# Side-chain replacements in a minibinder against a Saccharibacillus SMI1/KNR4 family protein

Target sequence (possibly a single domain of the protein): MRGNLNQLIDQVRTALLKSPERIIIGKIEDAAVLDEHATINVGDYREMLDLFDGARCGAIDLWSYADLPQHQFRVSDVEGGPNAWIEIGQVLYEPLLLNRENGSIYLLNTDRDDLCLLASNLQSFLKNDIFGSGYAKLVPDHEHDGWYLFLHEMGLV

Starting binder sequence (76 residues): MKKLSKDQYKEFMREKYQELNEILQILTNPEKREKFYEENGVDNPEEAEDAQEELFKAAQEIEKEMHEAMKEEAEQ

This is the structural model for those sequences.
Amino acid sequence: MRGNLNQLIDQVRTALLKSPERIIIGKIEDAAVLDEHATINVGDYREMLDLFDGARCGAIDLWSYADLPQHQFRVSDVEGGPNAWIEIGQVLYEPLLLNRENGSIYLLNTDRDDLCLLASNLQSFLKNDIFGSGYAKLVPDHEHDGWYLFLHEMGLV
Amino acid sequence: MKKLSKDQYKEFMREKYQELNEILQILTNPEKREKFYEENGVDNPEEAEDAQEELFKAAQEIEKEMHEAMKEEAEQ
């Protein structure tokens, strides 16, 4: 994983710990301690686990590696199923899917059962959509969203 | 255990996240916090500390309820 992303995540983690109410808007868990045979080797996923294993970023949840197996039930209804997709988290209630073939990130619209491409890879998704201005497009009212306002205070949006 | 339907889960998460953000606005915005104190009769520093603690606990409970709902969805 690139050093710039590592610095960004460390800055966010530090800022979240500055006051008690910040823990409520999000938490970025410690990096995974996994043996090399226990990891999913798809796109940037393994590299993300070297930086953190599980997170909550306002409306966005990223599942821990240990919790992934229990979160795959919504993938069974998507074309290609678990052989094509991994649910790595959600935006409030809509599944975030990692494409096993190419590492791209999609959002499953559960009302229309269709997929919306969010990023070509996980690194871009983290940088631009979780920790950047793309977050505003993922939430219903970014002007009153605690995570968006936190990002604004940090100068990231 | 009675699980939420897909539509109930969606509405629950949306409503709870909105409630969470409203509390966080009070906790982090001095102007909104003073308005909250006026509306609730918070008149002195001790009452202000109690009110903030109660708001923080309410926000934590909301986050916990959302997390529990996510786990119940996963246990299907």
């Amino acid at each position: 994983m690139r050093g710039n992303l590592n610095q960004l995540i460390d800055q966010v983690r530090t800022a979240l710990l500055k006051s008690p109410e910040r823990i409520i808007i999000g938490k970025i868990e410690d990096a995974a301690v996994l043996d090399e045979h226990a990891t999913i080797n798809v796109g940037d996923y393994r590299e993300m686990l070297d930086l953190f294993d599980g997170a909550r970023c306002g409306a966005i949840d990223l599942w821990s590696y240990a919790d992934l197996p229990q979160h795959q039930f919504r993938v069974s209804d998507v074309e290609g199923g678990p052989n094509a997709w991994i649910e790595i988290g959600q935006v409030l209630y809509e599944p975030l899917l990692l494409n096993r073939e190419n590492g791209s990130i999609y959002l499953l619209n559960t009302d229309r059962d269709d997929l919306c491409l969010l990023a070509s890879n996980l690194q871009s998704f983290l940088k631009n959509d979780i920790f950047g201005s793309g977050y505003a497009k993922l939430v219903p009212d970014h002007e009153h969203d605690g995570w968006y306002l936190f990002l604004h205070e940090m100068g990231l949006v | 255990m009675k699980k939420l339907s897909k539509d109930q889960y969606k509405e629950f998460m949306r409503e709870k996240y909105q409630e969470l953000n409203e509390i966080l606005q009070i906790l982090t915005n001095p102007e909104k916090r003073e308005k909250f104190y006026e509306e609730n009769g918070v008149d002195n520093p001790e009452e202000a500390e109690d009110a903030q603690e109660e708001l923080f606990k309410a926000a934590q409970e909301i986050e916990k309820e959302m997390h529990e709902a996510m786990k119940e969805e996963a246990e299907q």

The site on the target combines a largely nonpolar helical patch at Pro20 to Ile25, strand residues including Arg56 and Asp61, and loops carrying Ala59, Leu92, Tyr93, Asp111 and Asp145. The binder meets it with helices 1 and 3. All structures and binding outcomes here are computational predictions, untested by experiment. Each variant is compared with the parent sequence, the best design up to that point, and every replacement is in the binder.

## Helix 1 and the target's loops

Lys10 to Tyr is predicted to weaken binding greatly. In the parent sequence, the lysine lies against target Tyr93 and forms a salt bridge with target Asp111. Tyrosine offers packing surface but no charge, so the lost ion pair is a plausible cause. The variant cannot be placed reliably on the target and is discarded.

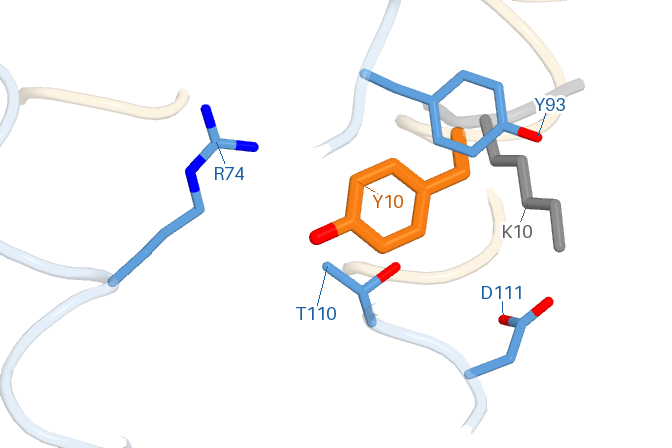
Binder Lys10 to Tyr near target Arg74, Tyr93, Thr110 and Asp111, with the old side chain in gray, the new one in orange and target residues in blue. In every panel, a dashed line is a polar contact in that particular model; the text counts only contacts that most of the models share.

Asn21 to His is predicted to be severely damaging. The asparagine rests on target Asp145 and hydrogen bonds to the backbone of target Gly146. A bulkier imidazole may be unable to keep that geometry, although the modelled complex is too uncertain to show this. Asn21 stays.

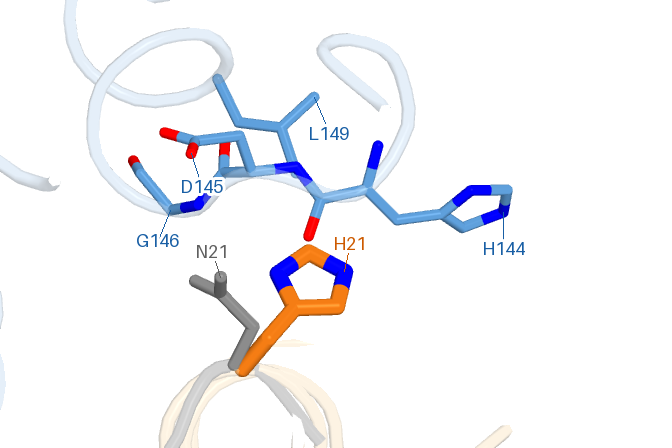
Binder Asn21 to His, overlaid on the parent's pose, with target His144, Asp145, Gly146 and Leu149.

Combining Lys10 to His with Arg14 to Gly is predicted to weaken binding sharply. Histidine is shorter than lysine and mostly neutral, making it a poor partner for target Asp111. Glycine removes the arginine's hydrogen bond to target Tyr93 and tends to destabilize helices. No dependable binding mode emerges, the two effects cannot be separated, and both replacements are dropped.

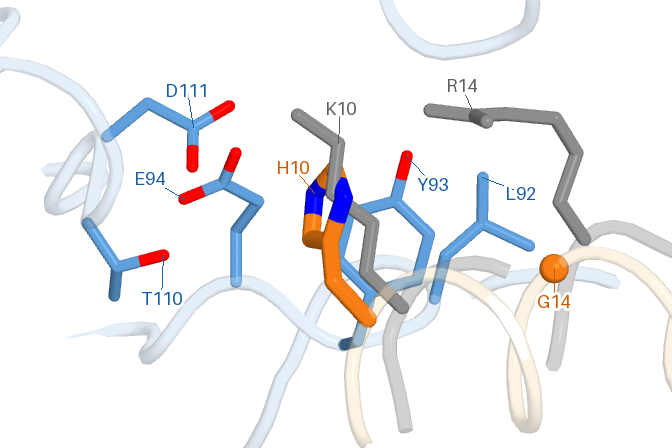
Binder Lys10 to His and Arg14 to Gly, with target Leu92, Tyr93, Glu94, Thr110 and Asp111.

For Tyr17 to Leu, the predicted damage is large. The tyrosine packs against target Gly58, Ala59, Leu92 and Asp145, and hydrogen bonds to the target's Ala59 backbone, Tyr135 and Asp145. Leucine has neither the reach nor the hydroxyl for this role, which may explain why the variant finds no well-defined position. The tyrosine is retained.

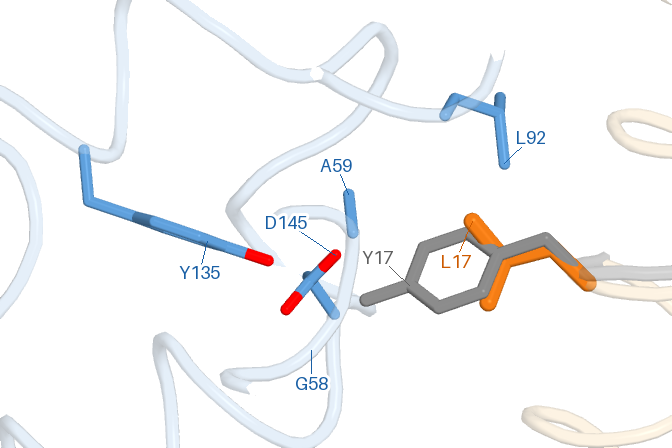
Binder Tyr17 to Leu, overlaid on the parent's pose, with target Gly58, Ala59, Leu92, Tyr135 and Asp145.

Lys10 to Val together with Phe56 to Ile is predicted to be highly damaging. Valine cannot pair with target Asp111, and isoleucine replaces a ring in helix 3 that covers target Pro20, Glu21 and Ile24. Both are β-branched, a shape that helices disfavor. The binder's placement is again unreliable, neither replacement can be singled out, and the parent sequence stands.

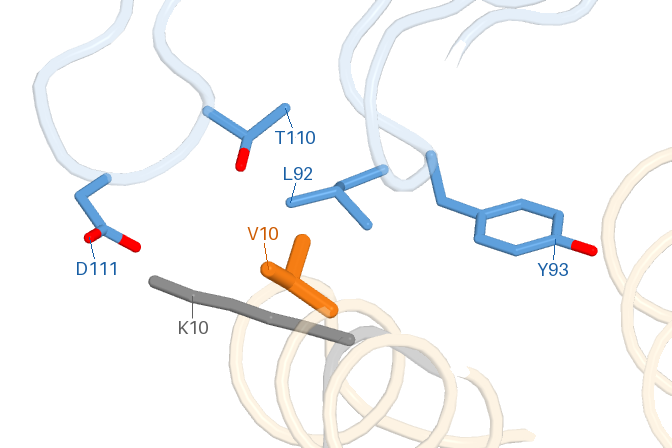
Binder Lys10 to Val, with target Leu92, Tyr93, Thr110 and Asp111.

## Helix 3 and the surface around target Arg56

Glu73 to Gln is predicted to strengthen binding. Near the end of helix 3, both side chains only graze target Phe73. The replacement removes a negative charge at almost constant size, but the contacts do not explain the gain. This variant becomes the parent sequence.

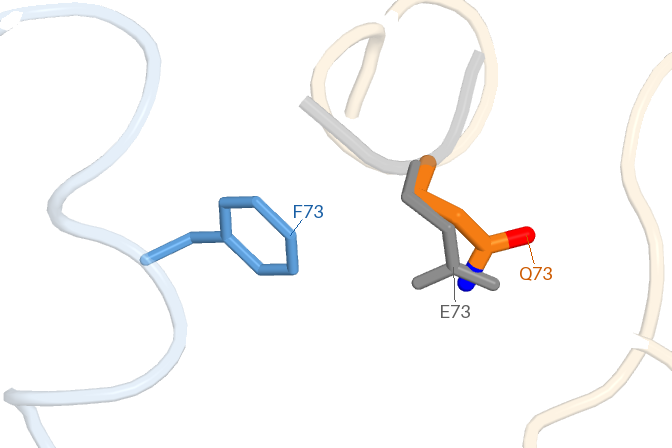
Binder Glu73 to Gln beside target Phe73.

Met66 to Arg is predicted to be advantageous. Methionine makes only marginal contact with target Leu92, whereas arginine forms a salt bridge with target Asp61, which may outweigh its closeness to the positive target Arg56. Elsewhere, binder Met13 shifts from target Leu92 to Tyr93, binder Gln25 loses a hydrogen bond to the target His144 backbone, and binder Phe56 leaves target Ile24. Arg66 is carried forward.

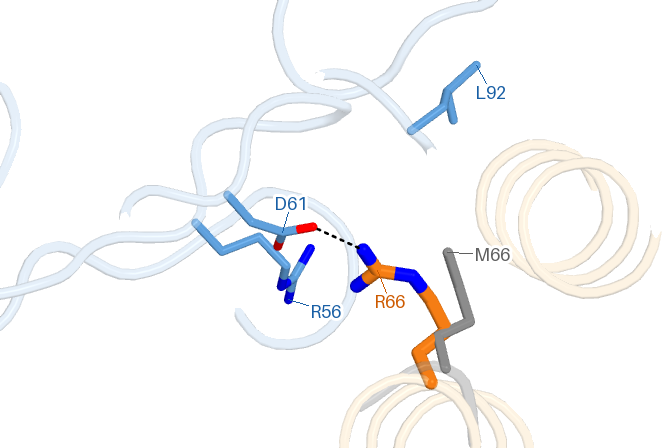
Binder Met66 to Arg, with target Arg56, Asp61 and Leu92.

The combination of Asn21 to Ser, Ala59 to Leu and Arg66 to Ile is predicted to weaken binding substantially. The binder adopts a different pose. Position 21 leaves target Asp145 and Gly146 and only brushes Asp111, position 59 moves from target Ile24 to the fringe of Tyr93, and Ile66 has no stable partner. Any of the replacements could drive this rearrangement, and none is kept.

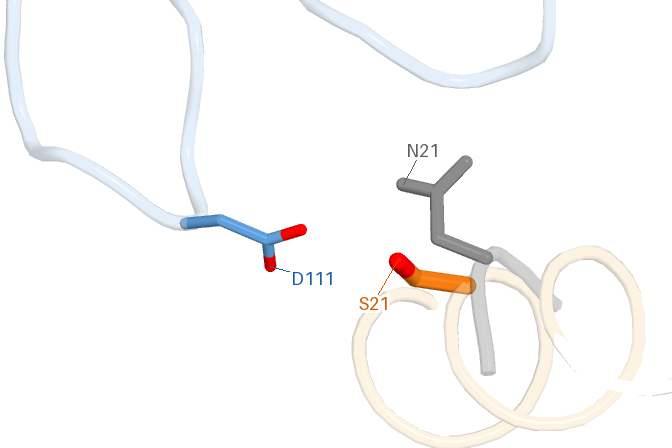
Binder Asn21 to Ser near target Asp111, with the parent binder overlaid on the new pose.

Introducing Met13 to Arg, Gln25 to Leu and Glu63 to Arg is predicted to do heavy damage. Arg13 gains a salt bridge with target Asp61 and a hydrogen bond to the target Leu92 backbone, while Leu25 stays in light contact near target His144. Position 63, however, exchanges its salt bridge with target Arg56 for a clash of like charges. That repulsion is a likely contributor, though it is not isolated. The variant is rejected.

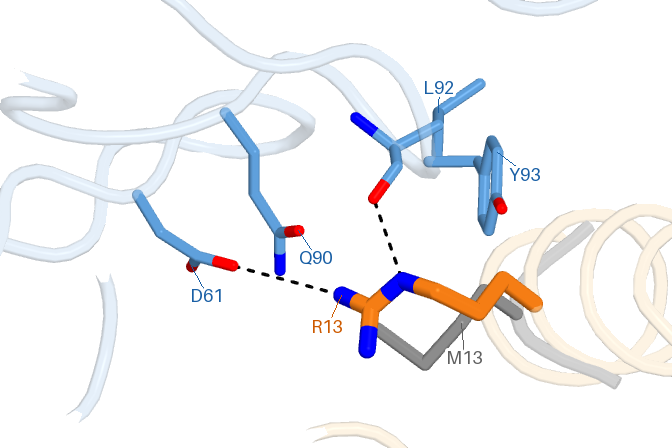
Binder Met13 to Arg, with target Asp61, Gln90, Leu92 and Tyr93.

Gln25 to His with Glu63 to Val is predicted to be tolerated, leaving binding about the same. His25 packs against target His144 and hydrogen bonds to its backbone. Val63 still touches target Arg56, but its salt bridge is gone, as is that between binder Arg66 and target Asp61. Gains and losses may cancel, and neither ion pair appears indispensable. The parent sequence is unchanged.

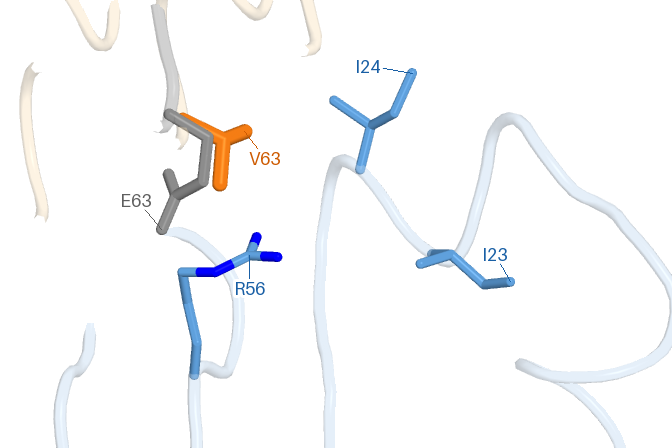
Binder Glu63 to Val, with target Ile23, Ile24 and Arg56.

## The target's Pro20 to Ile25 patch and adjoining loops

Ala59 to Arg is predicted to weaken binding. Alanine sits against target Ile24, and arginine extends this contact to Ile23, while binder Asn21 loses its packing against target Asp145. A long, charged side chain probably suits this nonpolar surface poorly, so the alanine remains.

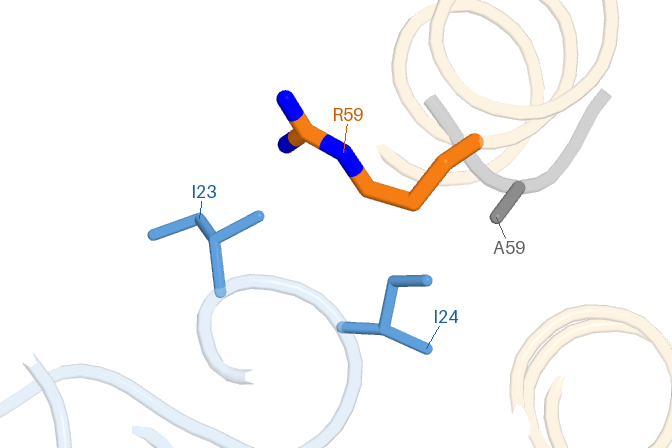
Binder Ala59 to Arg, with target Ile23 and Ile24.

Pairing Tyr17 to Leu with Leu27 to Asp is predicted to be damaging. Leu17 still reaches target Ala59 and Leu92 but loses all of the tyrosine's hydrogen bonds. Asp27 turns a glancing contact into a negative charge beside target Glu21. The loss is milder than for Tyr17 to Leu alone, but the parent sequence has since changed, so this is no evidence that Asp27 helps. Neither is adopted.

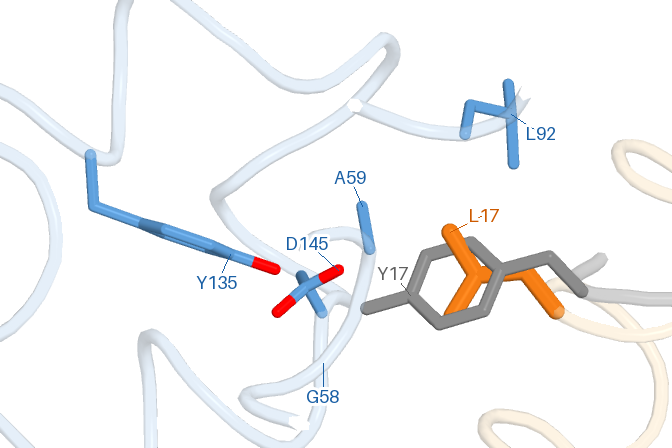
Binder Tyr17 to Leu, with target Gly58, Ala59, Leu92, Tyr135 and Asp145.

Phe56 to Tyr is predicted to be neutral. Either ring rests on target Pro20 and Glu21, and the added hydroxyl finds no hydrogen-bonding partner on the target. The parent sequence keeps phenylalanine.

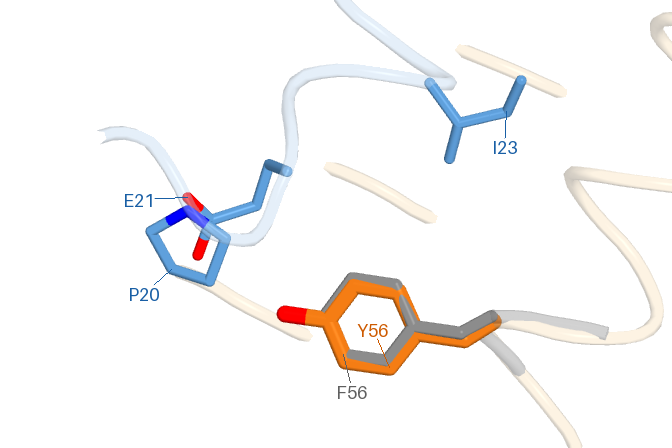
Binder Phe56 to Tyr, with target Pro20, Glu21 and Ile23.

With Leu20 to Tyr, binding is predicted to weaken. Leucine only skims target Ile24, whereas tyrosine packs against it and hydrogen bonds to the target backbone at Ile24 and Ile25. However, binder Leu24, one helical turn away, loses contact with target Glu21 and Gly146. The larger ring may gain its contacts at its neighbor's expense, and it is not retained.

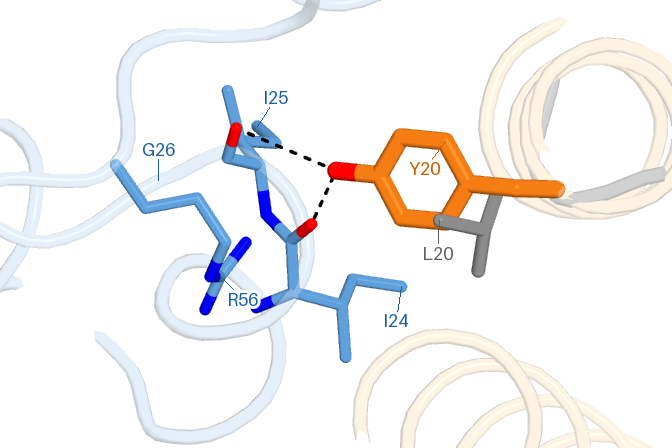
Binder Leu20 to Tyr, with target Ile24, Ile25, Gly26 and Arg56.

Leu24 to Tyr combined with Phe56 to Leu is predicted to strengthen binding. Tyr24 keeps the leucine's contacts with target Glu21, Ile24 and Gly146 and spreads onto Arg22 and Ile25. Leu56 remains on target Pro20 and trades Glu21 for Ile24, while binder Gln25 regains its hydrogen bond to the target His144 backbone. The larger and smaller side chains may fit this patch better together, though their separate contributions are unknown. Both enter the parent sequence.

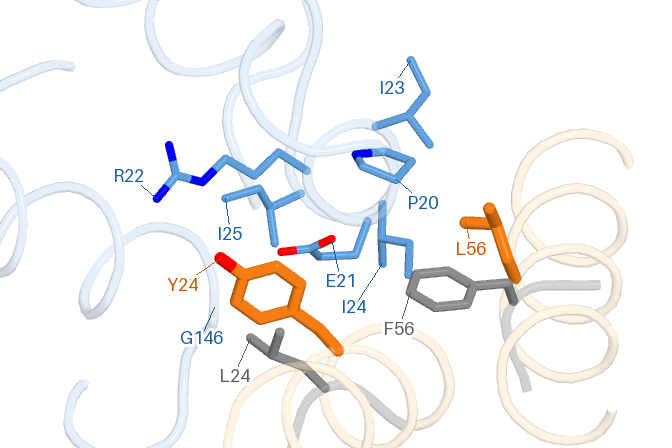
Binder Leu24 to Tyr and Phe56 to Leu, with target Pro20 to Ile25 and Gly146.

## Around target Tyr93, Ile23 and Gln70

Met13 to Trp is predicted to be damaging. The indole extends packing from target Tyr93 to Leu92, and binder Lys6 and Lys10 gain salt bridges with target Asp113 and Glu94, respectively. Yet binder Tyr9 loses its hydrogen bond to target Gln90, and binder Leu56 and Ala74 lose contact with target Pro20 and Gln70. Such scattered changes suggest that the bulky ring shifts the whole binder. Methionine stays.

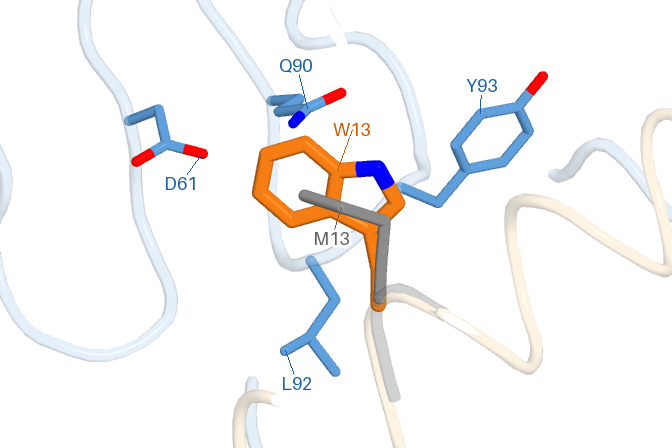
Binder Met13 to Trp, with target Asp61, Gln90, Leu92 and Tyr93.

Together, Gln60 to Leu, Glu63 to Leu and Glu72 to Val are predicted to be advantageous. Leu63 gives up the salt bridge with target Arg56 but packs against both that residue and target Ile23. Position 60 still only grazes Ile23, and position 72 has no lasting contact before or after. Binder Met13 and Arg14 also gain packing on target Leu92 and Tyr93, respectively. Added nonpolar contact at position 63 is a plausible but unisolated cause. All three are carried forward.

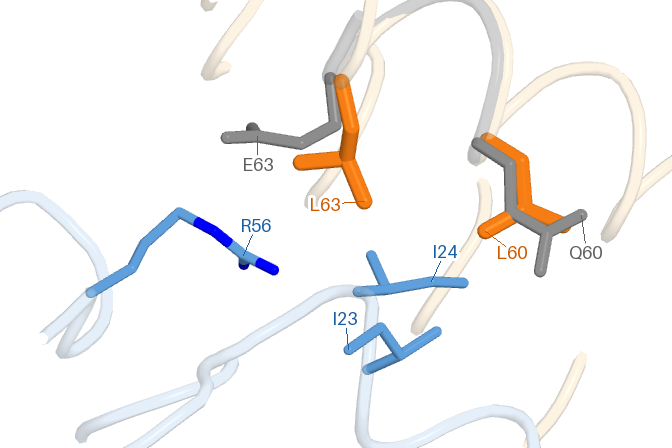
Binder Glu63 to Leu and Gln60 to Leu, with target Ile23, Ile24 and Arg56.

Ala74 to Arg is predicted to be tolerated, with no clear change in binding. Alanine touches target Gln70, while arginine adds a salt bridge with target Asp67, hydrogen bonds to Gln70 and His71, and packing against Phe73. At the end of the helix, these gains may only repay the cost of ordering and desolvating a flexible side chain. Ala74 is kept.

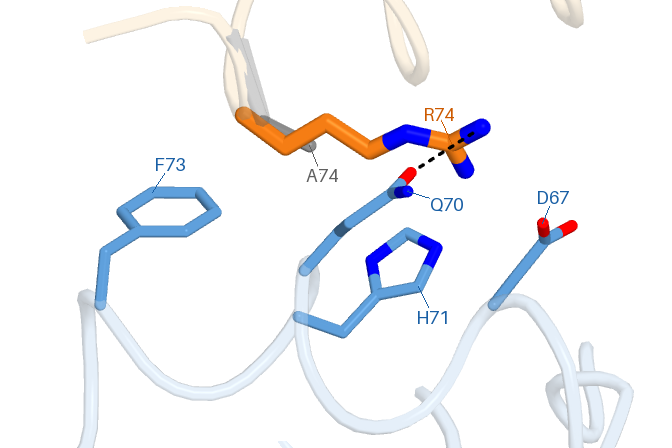
Binder Ala74 to Arg, with target Asp67, Gln70, His71 and Phe73.

Arg14 to Val, Gln25 to Asn and Arg66 to His are jointly predicted to leave binding essentially unchanged. Val14 still packs against target Tyr93. Asn25 keeps the hydrogen bond to the target His144 backbone but sheds its packing there and on Leu149. His66 loses both the salt bridge with target Asp61 and the repulsion from target Arg56, effects that may offset each other. The parent sequence is retained.

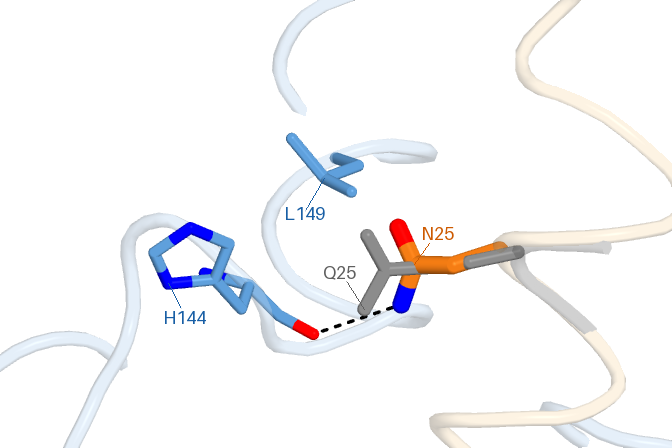
Binder Gln25 to Asn, with target His144 and Leu149.

## The interface as a whole

The best design carries Leu24 to Tyr, Phe56 to Leu, Gln60 to Leu, Glu63 to Leu, Met66 to Arg, Glu72 to Val and Glu73 to Gln. It is predicted to bind much more strongly than the starting design, and its interface is modelled with confidence.

Final binder sequence: MKKLSKDQYKEFMREKYQELNEIYQILTNPEKREKFYEENGVDNPEEAEDAQEELLKAALEILKERHEAMKVQAEQ

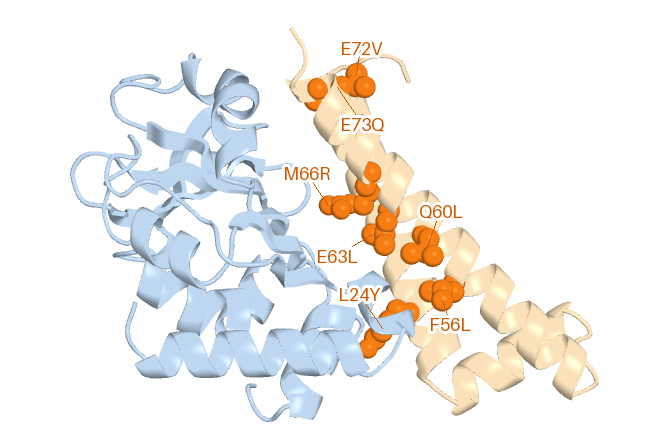
The final complex, with the target in pale blue, the binder in pale orange and side chains that differ from the start as orange spheres.

The predictions favor keeping the polar anchors of helix 1: Lys10 between target Tyr93 and Asp111, Tyr17 hydrogen bonded among target Ala59, Tyr135 and Asp145, and Asn21 at the target Gly146 backbone. Every variant altering one of them is predicted to weaken binding.

Over the target's Pro20 to Ile25 patch, they favor uncharged side chains of matched size: Tyr24 together with Leu56, Leu20, a small Ala59, and Leu63 reaching across to target Arg56, although Tyr24, Leu56 and Leu63 are supported only in combinations. Arginine is favored over methionine at binder position 66, facing target Asp61, but its salt bridge appears dispensable. Glutamine is favored over glutamate at position 73, and positions 14, 25 and 74 allow some variation.

The predictions disfavor large aromatic rings at binder positions 13 and 20 and arginine at 59. Less certainly, they argue against positive charge at 63 beside target Arg56 and negative charge at 27 beside target Glu21. Extra contacts are a poor guide on this surface, since several replacements that add them, while displacing others, are predicted to weaken binding.